Target, a DUF2789 domain-containing protein from Gammaproteobacteria: MDTTKANLNTLFEQLGMASDPVSISHFIQGYHLDADTPIEAAGFWSQAQADFLKEGRCSDGEWSEIIDQLDTLLHKN

Starting nanobody, numbered sequentially along the chain: QVQLVESGGGLVQAGGSLRLSCAASGSIGRILLMGWYRQAPGKQRELVAAILSNGETLYGDFVKGRFTISRGNAKNTVYLQMNSLSVEDTAVYYCAAMIRLGRRYNDRYWGQGTQVTVSS

A model of the two together, with the target as the first chain:
């Protein structure tokens, strides 16, 4: 765990999702969040996934940047 | 506060190539990502390519290896090399950046858009 670098690949692994670059791109293309919907509130997460995103986004840790990157990519407007 | 300046669009024959450039300037904090989106008439804006702060790249499914995003030496400039262009690539291409301003919040910025037109 100490050697795991925080990036989109490892974020998707933590969320239990396919984490290769093609799968990540497909996920981002397939979902769109309204401007008023923060990433952790999207309806397609499990409760555990939403909790991880909320906690990671609010921490001073390394996940907050990565989660913000995903949030941006899902808000395409 | 932050400006994105795009260049490189234009008219090109099918099969041809274009290189788009985008430079961020102004009160830049930490750039979390830069990338390119496009919007064709009657379609939603879609991701073309993004480069993340750690250098990882993402491409839209339609790119299929034809485009390459890269970052300039100053890391506030991004390029999109577009090869094997077809009529379906005709769109306005927008540069985008997400910038973290301290701990307080993130802002997303858009360029003005540059037209890419591919003729058959």
């Amino acid at each position: 765990m100490d050697t795991t670098k925080a990036n989109l690949n490892t974020l998707f692994e933590q969320l239990g999702m396919a984490s290769d670059p093609v799968s990540i791109s497909h996920f981002i293309q397939g979902y769109h969040l309204d401007a008023d919907t923060p990433i952790e509130a999207a309806g397609f997460w499990s409760q555990a996934q939403a909790d991880f995103l909320k906690e990671g986004r609010c921490s001073d840790g390394e996940w907050s940047e990565i989660i913000d990157q995903l949030d941006t990519l899902l808000h395409k407007n | 506060q932050v400006q994105l300046v795009e260049s490189g669009g234009g008219l090109v024959q099918a099969g041809g190539s274009l290189r788009l450039s985008c430079a961020a300037s102004g009160s830049i904090g930490r750039i979390l990502l830069m990338g390119w989106y496009r919007q064709a008439p009657g379609k939603q804006r879609e991701l073309v390519a993004a480069i993340l702060s750690n250098g990882e790249t993402l491409y839209g499914d339609f790119v299929k290896g034809r485009f390459t995003i890269s970052r300039g030496n100053a890391k506030n400039t991004v390029y999109l090399q577009m090869n094997s262009l077809s009529v379906e690539d005709t769109a306005v291409y927008y540069c985008a950046a997400m910038i973290r301003l301290g701990r307080r919040y993130n802002d997303r910025y858009w360029g003005q858009g540059t037209q890419v037109t591919v003729s058959s």

All structures and binding effects described here are computational predictions, not measurements.

## Variant 1: Y105R + D107Y

Introducing Y105R + D107Y into CDR3 leaves predicted binding about the same. Neither position engages the target steadily before or after, although framework W110 gains contact with target K76. The starting design remains the template, the running best on which each variant is built.

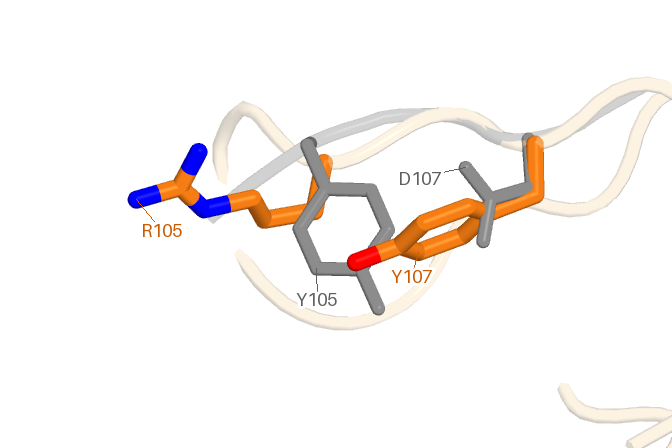
Y105R + D107Y, with old side chains gray and new ones orange; target residues, blue in close-ups, are too distant to appear. The close-ups each come from a single predicted structure, whose polar contacts are dashed; some don't hold up in repeat predictions, and the text doesn't count them.

## Variant 2: S53Y

S53Y in CDR2 is predicted to diminish binding and is dropped. The serine hydrogen-bonds to target Q69, whereas tyrosine only grazes it, and binder L33 also loses its contact with Q69. The ring is probably too large to place its hydroxyl where serine does.

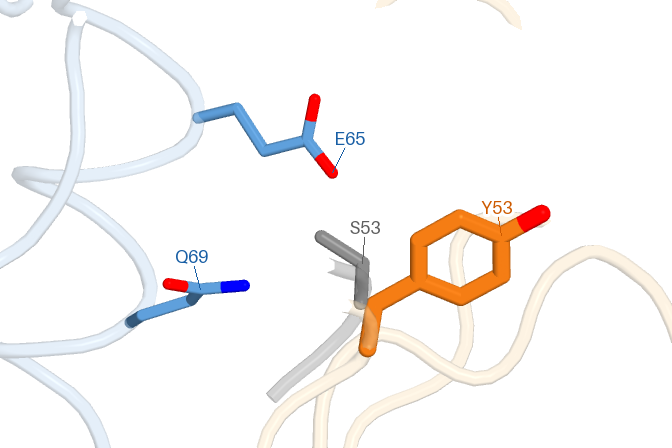
S53Y beside target E65 and Q69.

## Variant 3: L32Y

With L32Y in CDR1, the modelled interface deteriorates. Tyrosine keeps leucine's contact with target E65 and the backbone hydrogen bond to Q69, and adds packing against D68 and Q69. However, binder L33 loses Q69 and binder N106 loses its hydrogen bond to D68, suggesting that the extra bulk disturbs its neighbours. Leucine stays.

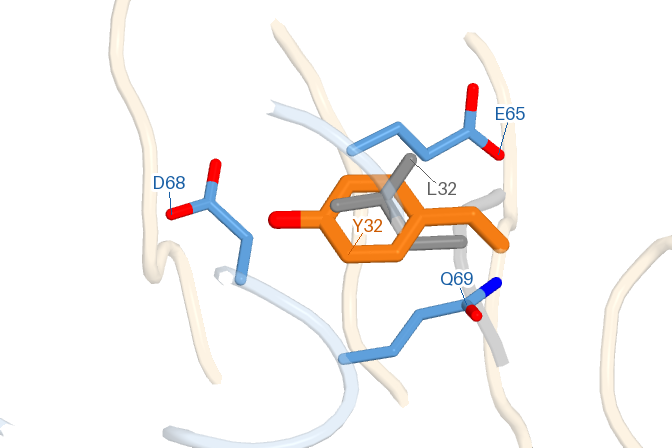
L32Y with target E65, D68 and Q69.

## Variant 4: D107K

D107K in CDR3 is predicted to boost binding and enters the template. Neither side chain has a steady target partner, so the contacts do not explain the gain. Binder W110 now rests against target K76, but variant 1 has that same contact, and the same shift in net charge, without benefit.

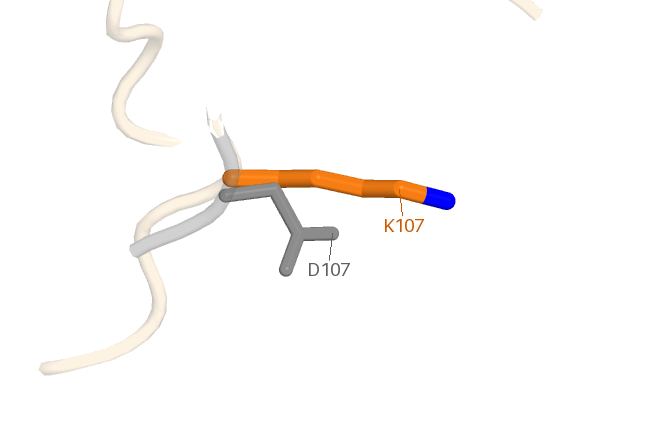
D107K, with no target residue near enough to draw.

## Variant 5: L52T

The modelled interface improves with L52T in CDR2, which is carried forward. Leucine touches target L8 and Q69, while threonine keeps only Q69. Around it, binder N54 gains a hydrogen bond to Q69 and binder L32 settles against D68 and Q69. Some contacts elsewhere lapse, including binder L47 with target L73. The smaller side chain plausibly lets the loops close around Q69.

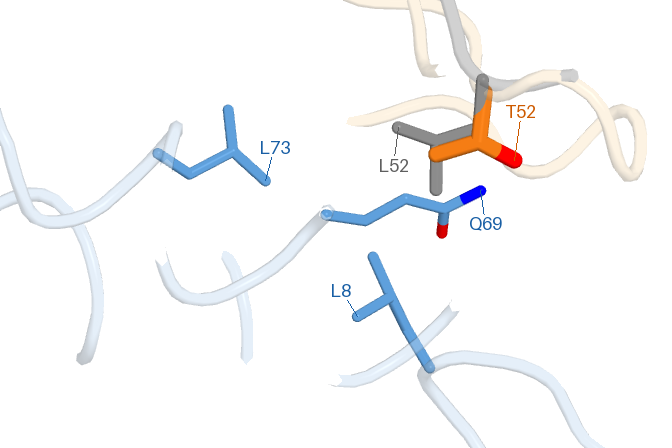
L52T among target L8, Q69 and L73.

## Variant 6: R108T

R108T in CDR3 makes little difference to predicted binding. Arginine hydrogen-bonds to the target backbone at T72, H75 and K76, while threonine simply leans on K76. New polar contacts, from binder R100 to target E65 and binder N106 to target D68, may offset the loss. The template keeps R108.

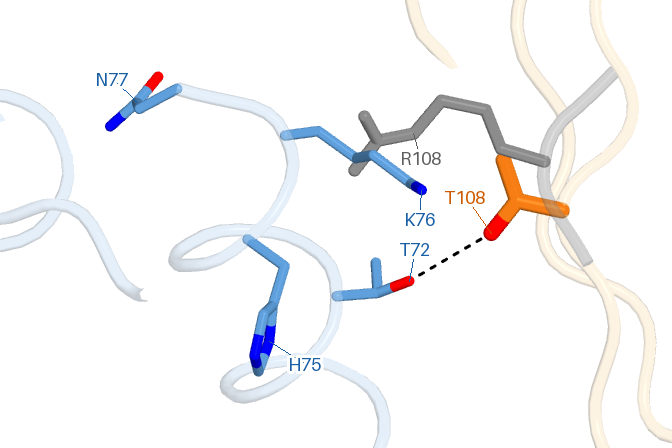
R108T near target T72, H75, K76 and N77.

## Variant 7: T52F

T52F makes the modelled interface deteriorate sharply, so threonine stays. The ring reaches target L8 and L73 as well as Q69, but binder N54 loses its hydrogen bond to Q69, E56 its bond to the L8 backbone, and L33 its packing against Q69. Added hydrophobic contact seems a poor exchange for this network.

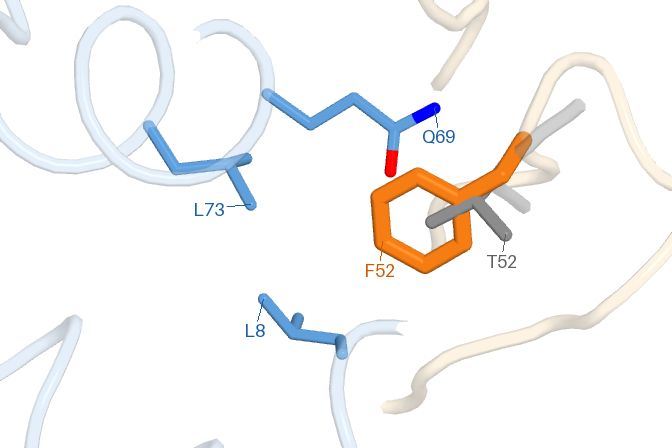
T52F with target L8, Q69 and L73.

## Variant 8: R100H + R104K

The CDR3 pair R100H + R104K is predicted to diminish binding and is not kept. R100 hydrogen-bonds to target S64 and forms a salt bridge with D68; the shorter, mostly neutral histidine holds neither. R104 pairs with target E40 and lies along R57, whereas lysine merely brushes R57. Either substitution, or both, could be responsible.

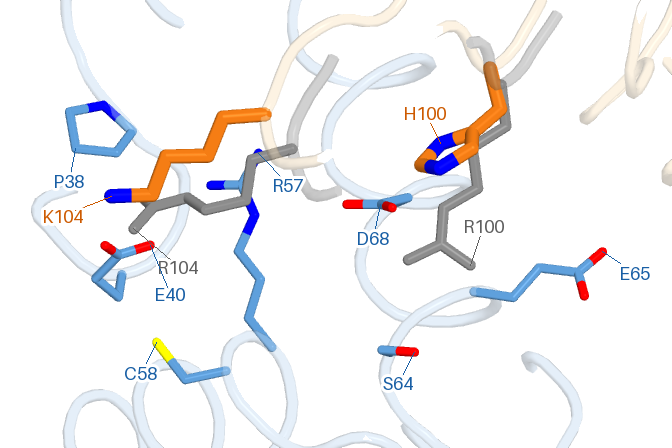
R100H + R104K with target residues including E40, R57, S64 and D68.

## Variant 9: R30W + A50V

With R30W + A50V, the modelled interface improves, and both join the template. In CDR1, tryptophan replaces a salt bridge to target E65 with a hydrogen bond and packing against the same residue. In CDR2, valine reaches target L73, where alanine has no steady contact. Binder L47 and L58 also gain contact with target Q29 and P21, respectively. Better surface coverage is a likely reason, but neither substitution can be credited alone.

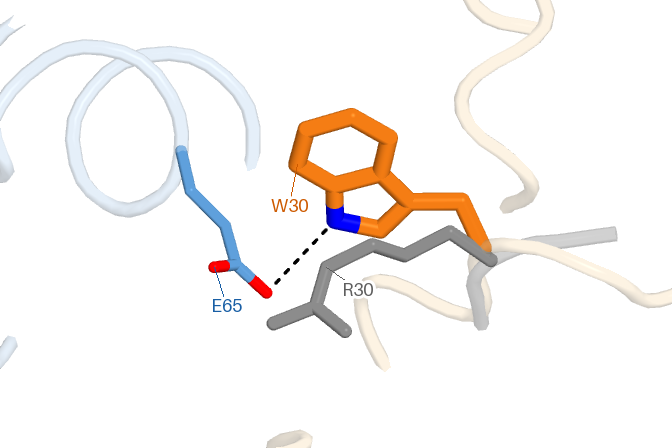
R30W beside target E65.

## Variant 10: T52M

T52M is predicted to diminish binding, and the template retains threonine. Methionine keeps target Q69 and extends to L8, but the hydrogen bond from binder N54 to Q69 disappears. Leucine, phenylalanine and methionine all reach L8 and all lack that bond, which suggests that even a flexible side chain can be too large here.

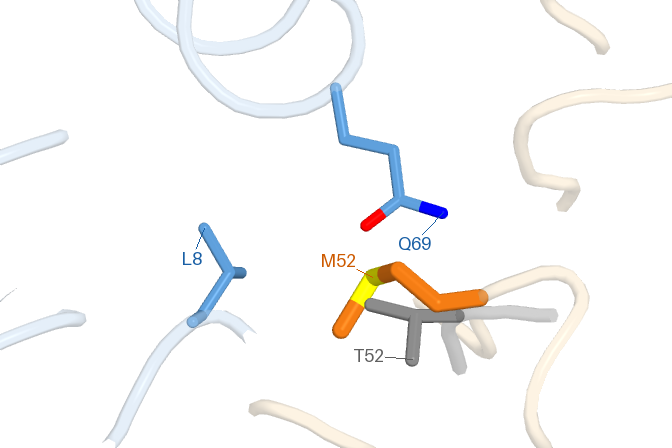
T52M with target L8 and Q69.

## Variant 11: N54T + E56L

The modelled interface deteriorates greatly with N54T + E56L in CDR2, and the pair is discarded. Threonine touches target N7 instead of hydrogen-bonding to Q69. Leucine lies against target L8 and P21 but cannot reproduce glutamate's hydrogen bonds to the backbone of L8 and N9. The lost polar anchors probably account for the drop, though their shares are unresolved.

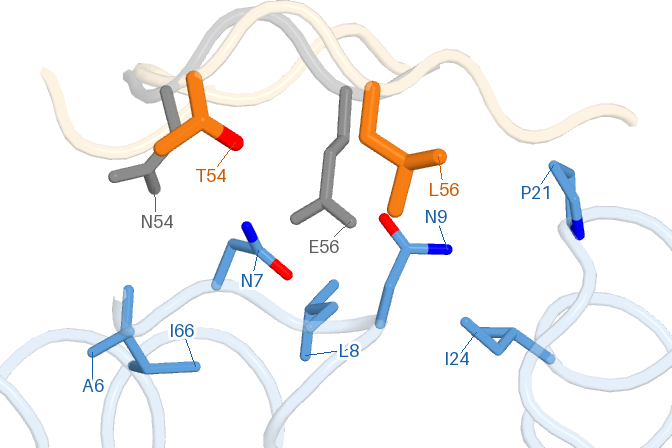
N54T + E56L with target residues including N7, L8, N9 and P21.

## Variant 12: L32I + L33I

Predicted binding holds steady with L32I + L33I in CDR1. Position 32 still covers target E65, D68 and Q69 and keeps its backbone hydrogen bond, while position 33 still meets Q69 and L73. Altered branching appears tolerable when size and hydrophobicity are preserved. The template keeps its leucines.

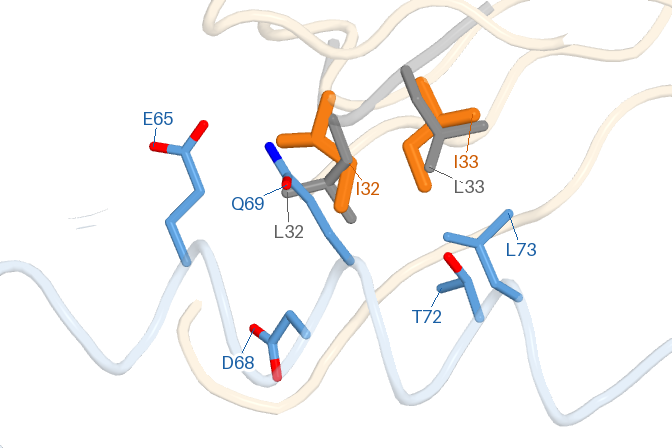
L32I + L33I along target E65, D68, Q69, T72 and L73.

## Variant 13: L32V

L32V is predicted to diminish binding and is set aside. Valine still touches target E65 and Q69, but the contact with D68 and the backbone hydrogen bond to Q69 are gone, as is binder R104's salt bridge to target E40. Alongside tyrosine and isoleucine, this points to a size optimum near leucine.

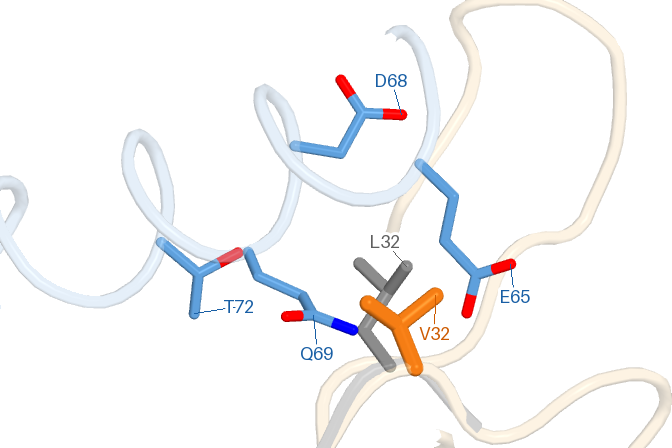
L32V with target E65, D68, Q69 and T72.

## Variant 14: L33D + S53G

L33D + S53G causes the modelled interface to deteriorate severely and is not adopted. The nanobody can no longer be placed reliably, so its new contacts are unknown. In the template, L33 rests against target Q69 and L73, and S53 hydrogen-bonds to target E65 and Q69. Burying a charge beside L73 and removing the serine hydroxyl could each be costly.

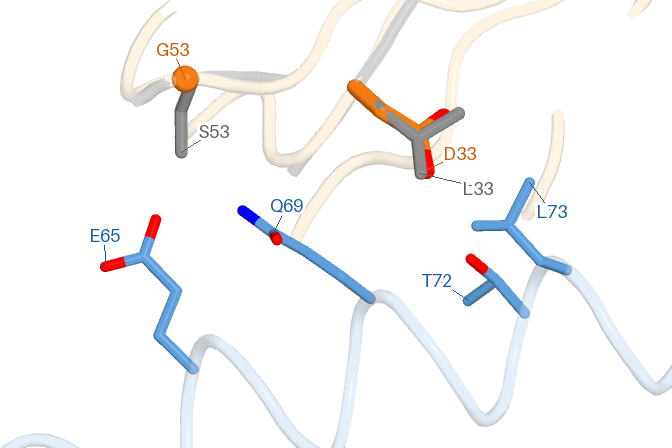
L33D + S53G laid onto the template's pose, with target E65, Q69, T72 and L73.

## Variant 15: R104Y

R104Y leaves predicted binding essentially unchanged, and arginine stays. Tyrosine keeps the packing against target R57 but gives up C58 and the salt bridge to E40. It also removes a positive charge from beside R57, so relief of repulsion may balance the lost attraction.

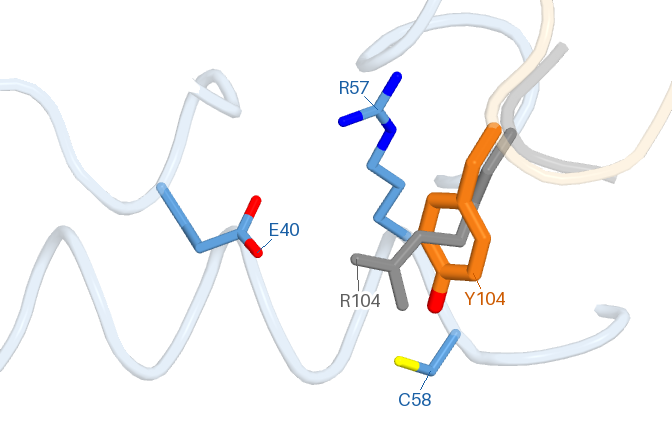
R104Y near target E40, R57 and C58.

## Variant 16: W30S + T52F

Together, W30S + T52F are predicted to diminish binding greatly, and neither is kept. Serine loses tryptophan's hold on target E65. Phenylalanine again reaches target L8 and L73 while binder L33 and N54 let go of Q69. T52F alone causes a large drop in variant 7, so the cost of W30S is uncertain.

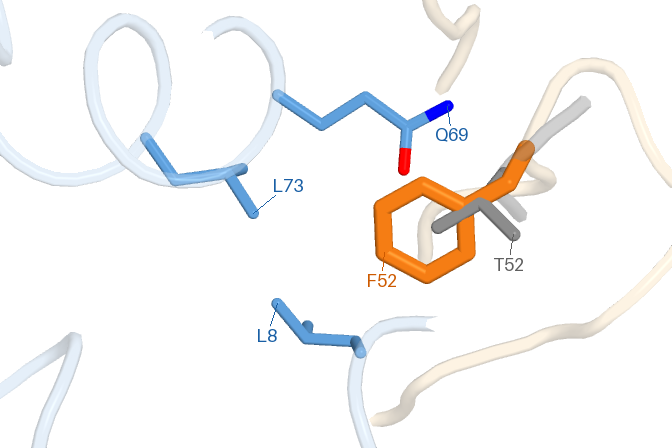
T52F beside target L8, Q69 and L73.

## Variant 17: R100L

The modelled interface deteriorates with R100L, so arginine is retained. Leucine only skims target D68, without the salt bridge or the hydrogen bond to S64, and binder N106 loses its packing against target D68 and T72. This isolates a cost at position 100 and, consistent with variant 8, suggests a need for a long, positively charged side chain.

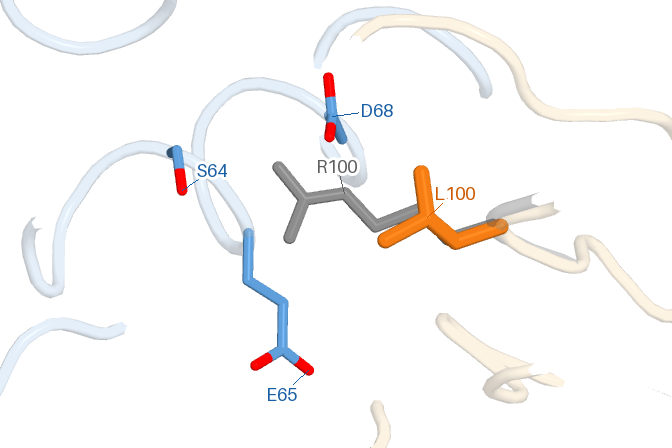
R100L with target S64, E65 and D68.

## The resulting design and the target's preferences

The best design carries R30W + A50V + L52T + D107K. It is predicted to bind far better than the starting nanobody, with a confidently modelled interface.

Final sequence: QVQLVESGGGLVQAGGSLRLSCAASGSIGWILLMGWYRQAPGKQRELVAVITSNGETLYGDFVKGRFTISRGNAKNTVYLQMNSLSVEDTAVYYCAAMIRLGRRYNKRYWGQGTQVTVSS

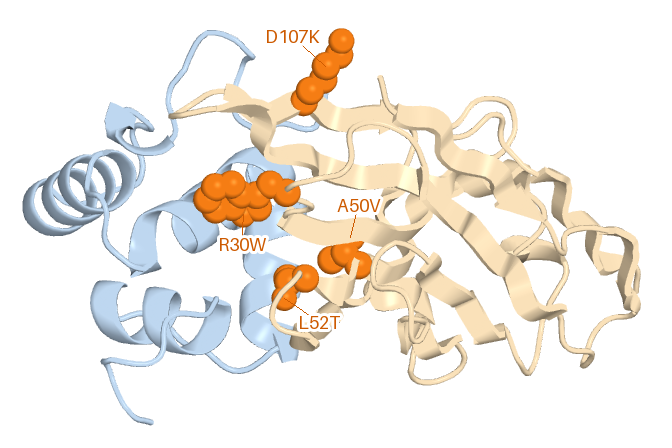
The final complex, with the target pale blue, the binder pale orange and side chains that differ from the start as orange spheres.

The predictions favor a binder that fits CDR1 and CDR2 closely around the target helix bearing E65, D68, Q69 and L73. On the binder, that means leucine-sized aliphatic residues at 32 and 33, a compact threonine at 52, and S53 and N54 hydrogen-bonding to target Q69. Binder E56 secures the target backbone at L8 and N9, while binder R100 supplies the reach and charge to pair with target D68. W30 and V50 are favored as a pair, and K107 helps for reasons the contacts leave open. Binder positions 104 and 108 are more forgiving, accepting tyrosine and threonine, respectively.

The predictions argue against bulk at 52 or 53, tyrosine or valine at 32, and leucine at 100, as well as the combinations N54T + E56L and L33D + S53G. A larger side chain that touches more of this target tends to fare worse when its neighbours lose their hydrogen bonds, above all those to Q69.